Scientist: The site on this bacterial cysteine hydrolase features a tyrosine on a strand, with both ends of the chain nearby.

The target is: MEKAAIIVIDMQYDFVGEEAVIPCKSDPSLIENNKKLLAYARTNGIPVIYTQEIHRKNHVDFGRELDRSEPIHCVEGTRGVEILEELKPEPTDYVIQKRRYSAFFQTDLQVLLKGLGVNTIILTGAATDVCVRATATDAQQHDFYVIVPKECVAGTSQKQHEAALEHIDYVLGRVVGMDELMVG

The starting minibinder is: GRTFRSAKEMRAHLAEVKKEPGISPEDRATATNFFIFALYAGDRHFDRLARELREWLAEYAARQ

Backbone model:
Amino acid sequence: MEKAAIIVIDMQYDFVGEEAVIPCKSDPSLIENNKKLLAYARTNGIPVIYTQEIHRKNHVDFGRELDRSEPIHCVEGTRGVEILEELKPEPTDYVIQKRRYSAFFQTDLQVLLKGLGVNTIILTGAATDVCVRATATDAQQHDFYVIVPKECVAGTSQKQHEAALEHIDYVLGRVVGMDELMVG
Amino acid sequence: GRTFRSAKEMRAHLAEVKKEPGISPEDRATATNFFIFALYAGDRHFDRLARELREWLAEYAARQ
Repeated sequence: MEKAAIIVIDMQYDFVGEEAVIPCKSDPSLIENNKKLLAYARTNGIPVIYTQEIHRKNHVDFGRELDRSEPIHCVEGTRGVEILEELKPEPTDYVIQKRRYSAFFQTDLQVLLKGLGVNTIILTGAATDVCVRATATDAQQHDFYVIVPKECVAGTSQKQHEAALEHIDYVLGRVVGMDELMVG
Repeated sequence: GRTFRSAKEMRAHLAEVKKEPGISPEDRATATNFFIFALYAGDRHFDRLARELREWLAEYAARQ
């Protein structure tokens, strides 16, 4: 029997806050759109899973992202690593900490999804062209059905955001409007 | 794939639910999950199922 969960990817101050060190570009309503979708999910018995990118204070567990243009970000104990207060996880929600772009990479996400009986993943959050795309890729490779509500994701630029959505819709899953997803 | 038997199975499962004047939280969650999958699948059979589920759930909401 089909069962969905929402995975809210890296809605953290370092990506989507006003002073983000890796600012993601989005519709001005990004946060409100995620709030609406998550409220809908909770009302309809759809599990909500957050990811939180987090790195140790000594930076030992950063990867190749620092070889490029990404600054130090999402370090434990900083404000930047925190999930936005406006989207704070509820007690019934799940939180998966990760050290790389994909939420599947060396995390217990697959264990959680199996335990919840989930086969369909709704991906929101940041960045459309990085963590969201990487997660969608891994999800498709593990035979999950993938849906992305386009008003609920933010990319590193408008161009990269649009290209990532096109790629996802072509081979990884389906990009929809958030209003198509919410019934009632 | 789109060769799922699930559209037929989903309709059969919902046939018993539709006989009731209201919808339990569990049945609402089941219908919501069927709708989400139908939206993903997107072929003509699942598009029709999605429209039917949307109308049906809206009908129950209006009776509240």

Colleague: That is the target's Tyr145, which meets Phe4, Phe37 and Tyr40 of the binder. The binder's second helix makes most of the contacts. All structures and outcomes here come from computation, not from experiment.

Scientist: Each step is compared with the reference, the best design so far. Is F34M with Y40E predicted to be an improvement?

Colleague: No, a large step backward, with no reliable pose. In the reference, the binder's Phe34 rests on target Met1, and its Tyr40 spans Tyr145, Val146, Ile147 and Gly173. A charged glutamate probably suits that largely nonpolar patch poorly, but either substitution could be responsible.

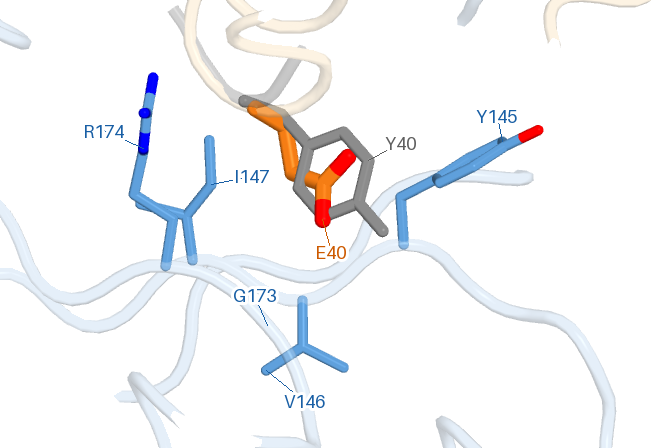
Y40E near target Tyr145, Ile147 and Arg174, with the old side chain gray, the new one orange and target residues blue. Only one of the repeated predictions is pictured each time, with dashes for its possible hydrogen bonds; the discussion ignores those that don't recur across predictions.

Scientist: Would you keep R28H with L39W, or drop it?

Colleague: Drop it; predicted binding suffers badly, and the pose becomes uncertain. The binder's Arg28 normally hydrogen-bonds to target Asn44, while Leu39 nestles against Val176, Glu180 and Leu181. Tryptophan may be too bulky there, though the effects can't be separated.

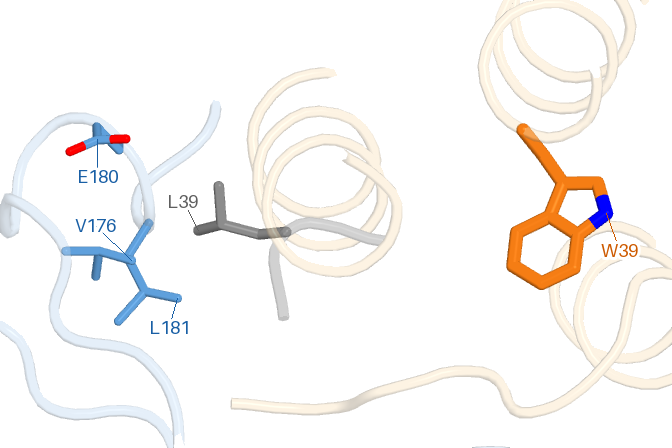
L39W, laid onto the earlier pose, beside target Val176, Glu180 and Leu181.

Scientist: Would N33T leave binding unaffected?

Colleague: No, modelled binding drops sharply, with no dependable pose. The binder's Asn33 lies against target Lys3 and hydrogen-bonds to the backbone of Ala4. Threonine, branched close to the backbone, may fit this spot or the helix poorly.

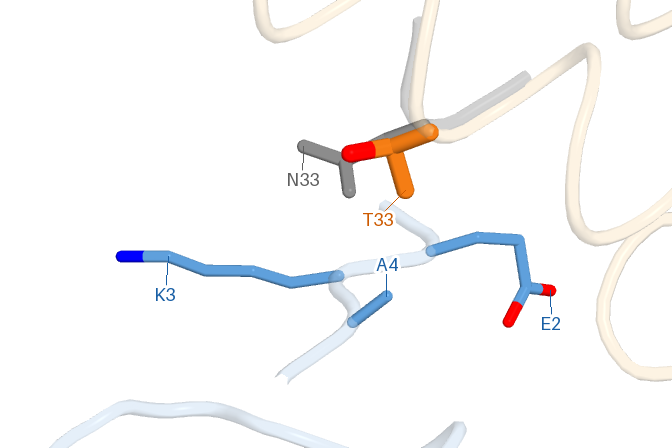
N33T beside target Glu2, Lys3 and Ala4.

Scientist: Does N33K bind more poorly than the reference?

Colleague: No, it is predicted to bind far more strongly, and becomes the reference. Lys33 gives up the Ala4 bond but lies along target Met1 and Lys3. Some contacts elsewhere fade, while the binder's Lys18 gains hydrogen bonds to the target's own Tyr40 and the Val183 backbone, and touches Gly184. The benefit may therefore be partly indirect.

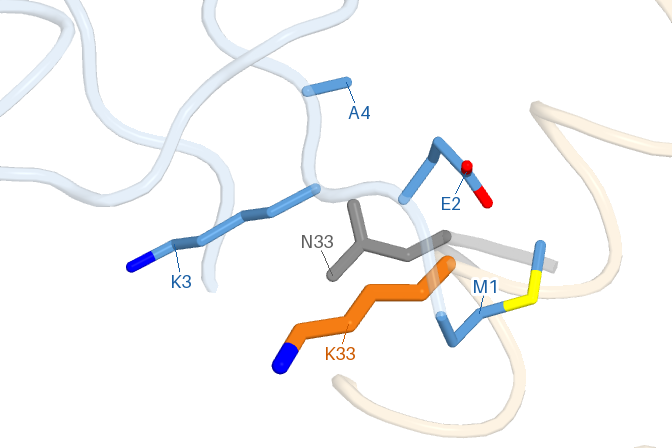
N33K beside target Met1, Lys3 and Ala4.

Scientist: How does F37R alter the interaction?

Colleague: It diminishes the predicted interaction. The binder's Phe37 covers target Met1, Glu2 and Tyr145, whereas arginine keeps only Met1. A flat ring seems more useful here than a positive charge, even near a glutamate.

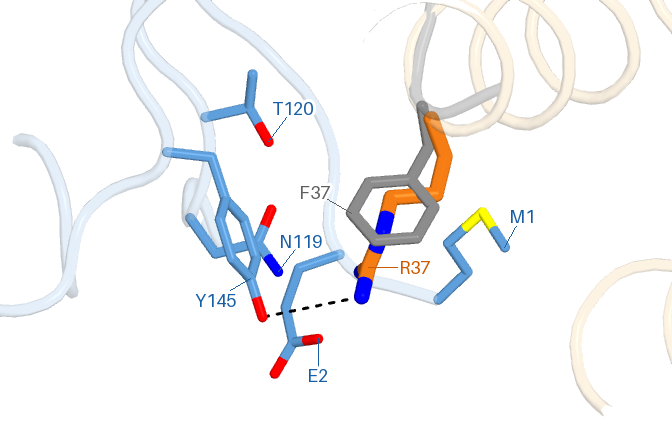
F37R near target Met1, Glu2 and Tyr145.

Scientist: Should I expect L39D to leave binding intact, or change it?

Colleague: Expect a change, much for the worse, with no trustworthy pose. Aspartate likely strips away the binder's nonpolar contact with target Val176 and Leu181, and puts a negative charge beside Glu180.

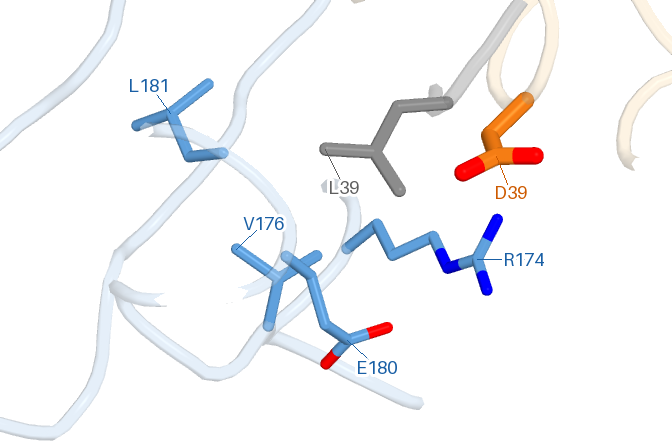
L39D, laid onto the earlier pose, near target Arg174, Val176, Glu180 and Leu181.

Scientist: Is A7F predicted to improve on the reference?

Colleague: Yes, and it is carried forward. Neither alanine nor phenylalanine at this first-helix position touches the target consistently. The binder's Tyr40 adds contact with target Arg174, but the contacts don't really explain the gain.

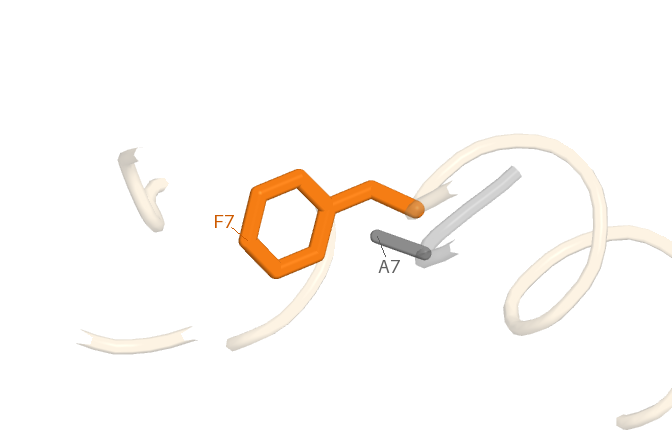
A7F, with no target residue close enough to be drawn.

Scientist: Keep or drop K18L?

Colleague: Drop it; computed binding suffers heavily. Leucine cannot make the hydrogen bonds from the binder's Lys18 to target Tyr40 and Val183, and only grazes the chain's end. The binder's Ile36 also loses target Ile122, suggesting a wider loosening.

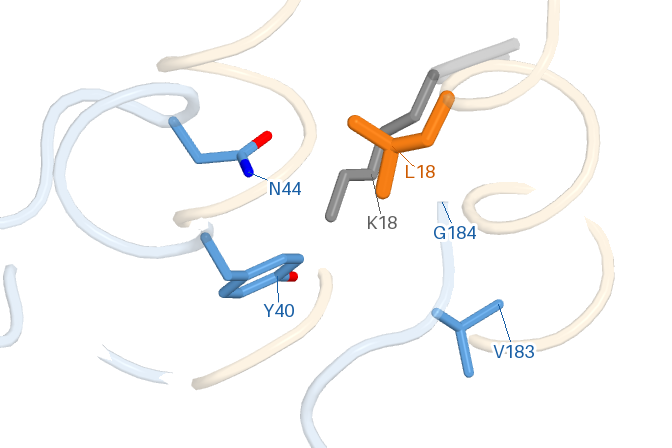
K18L near target Tyr40, Asn44, Val183 and Gly184.

Scientist: Would I36M with Y40Q leave binding unaffected?

Colleague: No, predicted binding falls steeply. The binder's Met36 keeps target Ala4 and reaches Leu181, but loses Ile46 and Ile122. Gln40 keeps Tyr145 and Ile147, but loses Val146, Gly173 and Arg174. Both seem to cover the nonpolar surface less fully, so neither takes the blame alone.

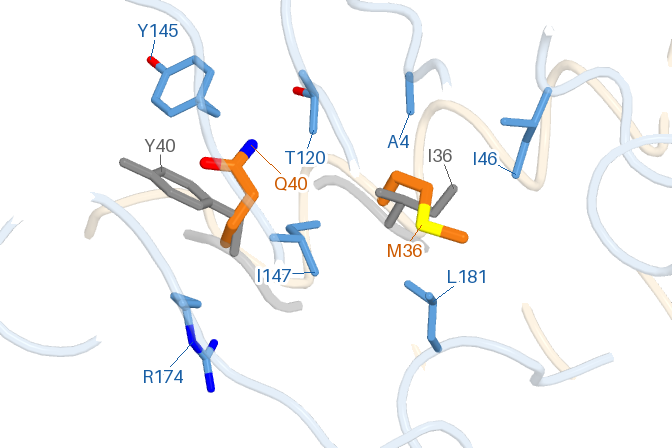
I36M and Y40Q among target Ala4, Ile46, Tyr145, Ile147 and Leu181.

Scientist: Does K18T with A29T bind more poorly?

Colleague: Yes, far more poorly in the prediction. The binder's Thr29 adds a hydrogen bond to the target's Asn44 backbone and touches Gly45, but Thr18 loses the lysine's bonds and merely brushes Val183. That loss echoes K18L, though Thr29 may contribute.

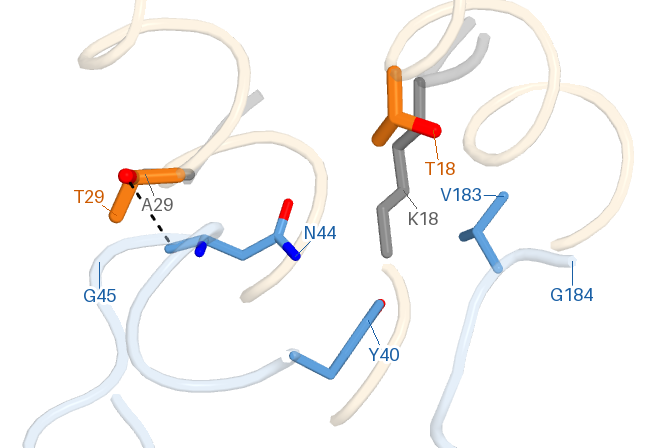
K18T and A29T near target Tyr40, Asn44, Gly45 and Val183.

Scientist: What does L49M do to the interaction?

Colleague: It leaves the modelled interaction about the same, so the reference stands. In the binder's third helix, methionine reaches target Met1, which leucine doesn't steadily touch. Such a peripheral contact apparently adds little.

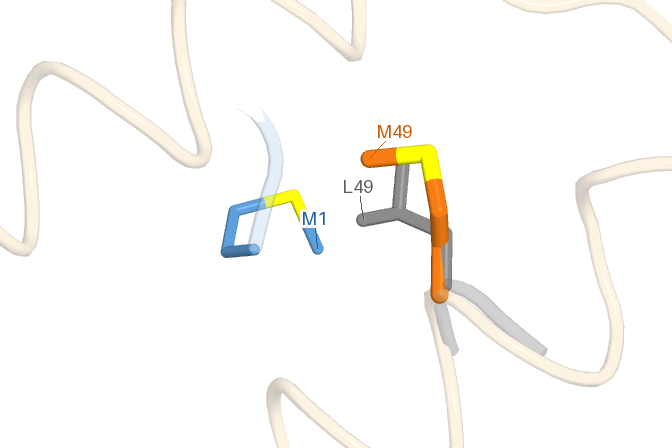
L49M beside target Met1.

Scientist: Should I expect K19Y with R28H to change binding?

Colleague: Yes, expect it to worsen greatly; no convincing pose emerges. In the reference, the binder's Lys19 touches target Gly184, and Arg28 lies against Thr43 and Asn44. Histidine may lack arginine's reach, but both times it appears with another substitution.

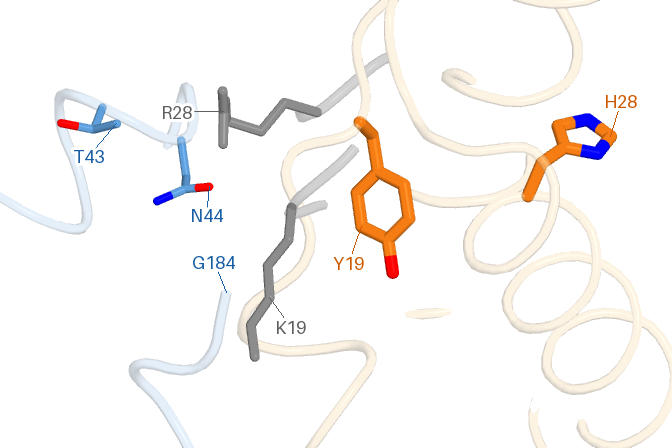
R28H and K19Y, laid onto the earlier pose, near target Thr43, Asn44 and Gly184.

Scientist: Is K33Y a predicted improvement?

Colleague: No, a step backward. Tyrosine keeps target Met1 and Lys3, adds Glu2 and Ala4, and hydrogen-bonds to Asn119. Yet the binder's Phe37 loses Glu2, as does the salt bridge from its Arg48. The ring may win its contacts at its neighbours' expense.

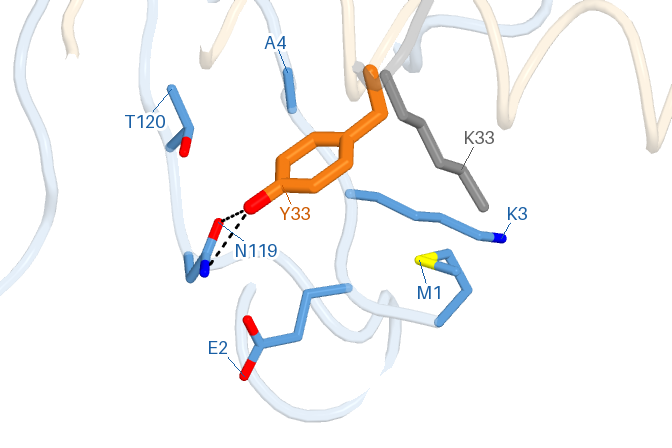
K33Y among target Met1, Glu2, Lys3, Ala4 and Asn119.

Scientist: Would you keep K18L combined with K33N?

Colleague: Keep it; predicted binding improves, making this the reference. The binder's Asn33 regains the bond to the target's Ala4 backbone. Leu18 now settles on Val183, joined by Ala15 and Lys19, while Arg11 bonds to the Glu180 backbone. Since K18L alone fares badly, the positions appear coupled: asparagine may seat the binder so that leucine can pack.

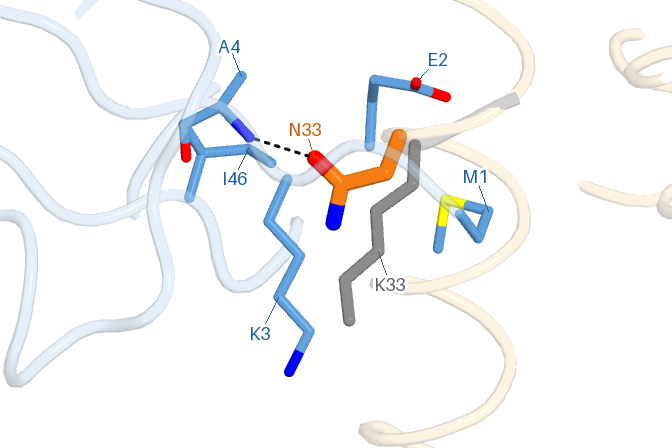
K33N beside target Met1, Lys3, Ala4 and Ile46.

Scientist: Would A15S with A41L leave binding unaffected?

Colleague: No, computed binding drops a long way. The binder's Ser15 still touches target Val183, while Leu41, in a loop, loses alanine's faint contact with Arg174. Ile36 also slips off target Ala4 and Ile46. Either a polar group beside valine or added bulk in the loop could be the cause.

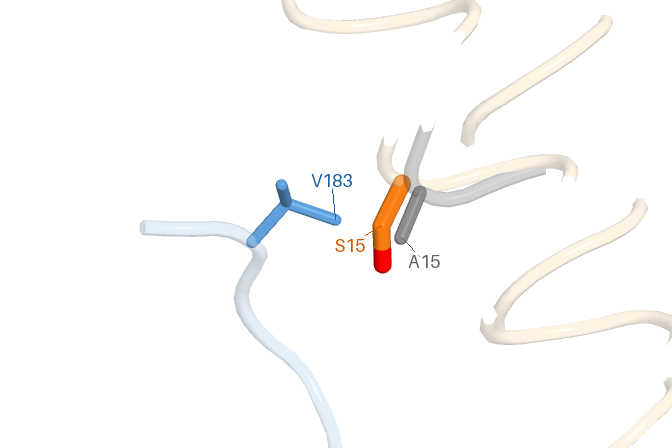
A15S beside target Val183.

Scientist: Does R28Y with L39T bind more poorly?

Colleague: Yes, it is predicted to be much weaker, with no well-defined pose. The binder's Arg28 contact with target Asn44 is at stake, and threonine is probably too short and polar to replace Leu39 against Val176 and Leu181. Their shares are unknown.

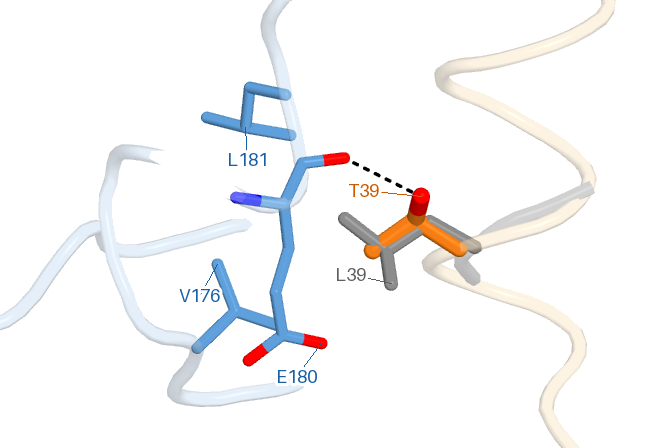
L39T near target Val176, Glu180 and Leu181.

Scientist: How does K19Y with F35I alter the interaction?

Colleague: The modelled interaction is diminished. The binder's Tyr19 bonds to the target's Val183 backbone and touches Gly184, and Arg11 gains backbone bonds too. However, Ile35 reaches only Val183, whereas Phe35 also covers Leu181 and Met182. Losing the ring may outweigh the gains, though neither substitution is tested alone.

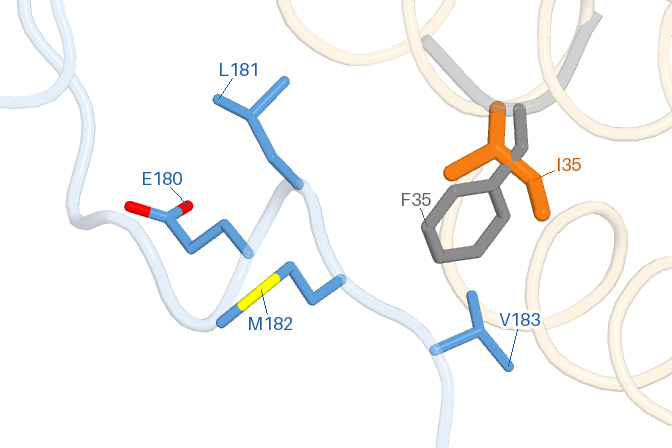
F35I near target Leu181, Met182 and Val183.

Scientist: Should I expect A29V to leave binding intact?

Colleague: Yes, predicted binding is about the same, so alanine stays. The binder's Ala29 skims target Asn44 and Gly45; valine sits more firmly on Gly45, to no evident benefit.

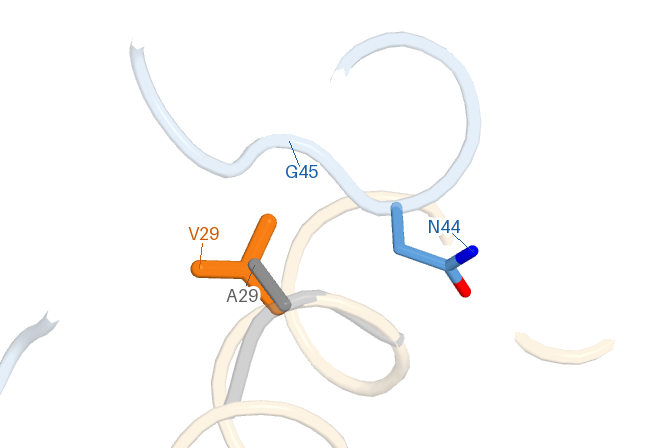
A29V beside target Asn44 and Gly45.

Scientist: Which design is best overall, then?

Colleague: The one from the K18L and K33N step. It differs from the start only by A7F and K18L, and is predicted to bind far better, with a confidently modelled interface.

Its sequence is: GRTFRSFKEMRAHLAEVLKEPGISPEDRATATNFFIFALYAGDRHFDRLARELREWLAEYAARQ

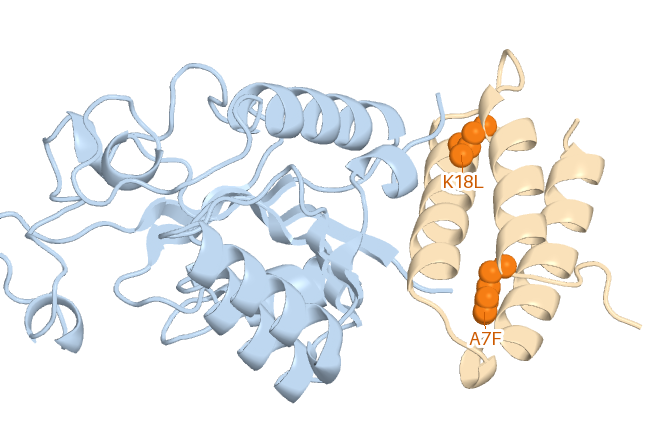
The final complex, with the target pale blue, the binder pale orange and side chains that differ from the start as orange spheres.

Scientist: What does this target want from a binder?

Colleague: The predictions favor a helix with a nonpolar face. The clearest cases are the binder's Leu39, against target Val176 and Leu181, and Phe37, against Tyr145. Paired substitutions also suggest keeping Phe35 on the target's tail, Ile36 among Ala4, Ile46 and Ile122, and Tyr40 across the Tyr145 strand. At the rim, Arg28 and Thr32 meet target Asn44, and Arg48 pairs with Glu2.

Binder positions 18 and 33 are best chosen together. Lysine at both does well, but the predictions prefer Leu18 on target Val183 with Asn33 bonding to the Ala4 backbone. They also favor Phe7, for unclear reasons. They argue against charges at 37 or 39, threonine or tyrosine at 33, and trading the central nonpolar contacts for extra ones at the edge.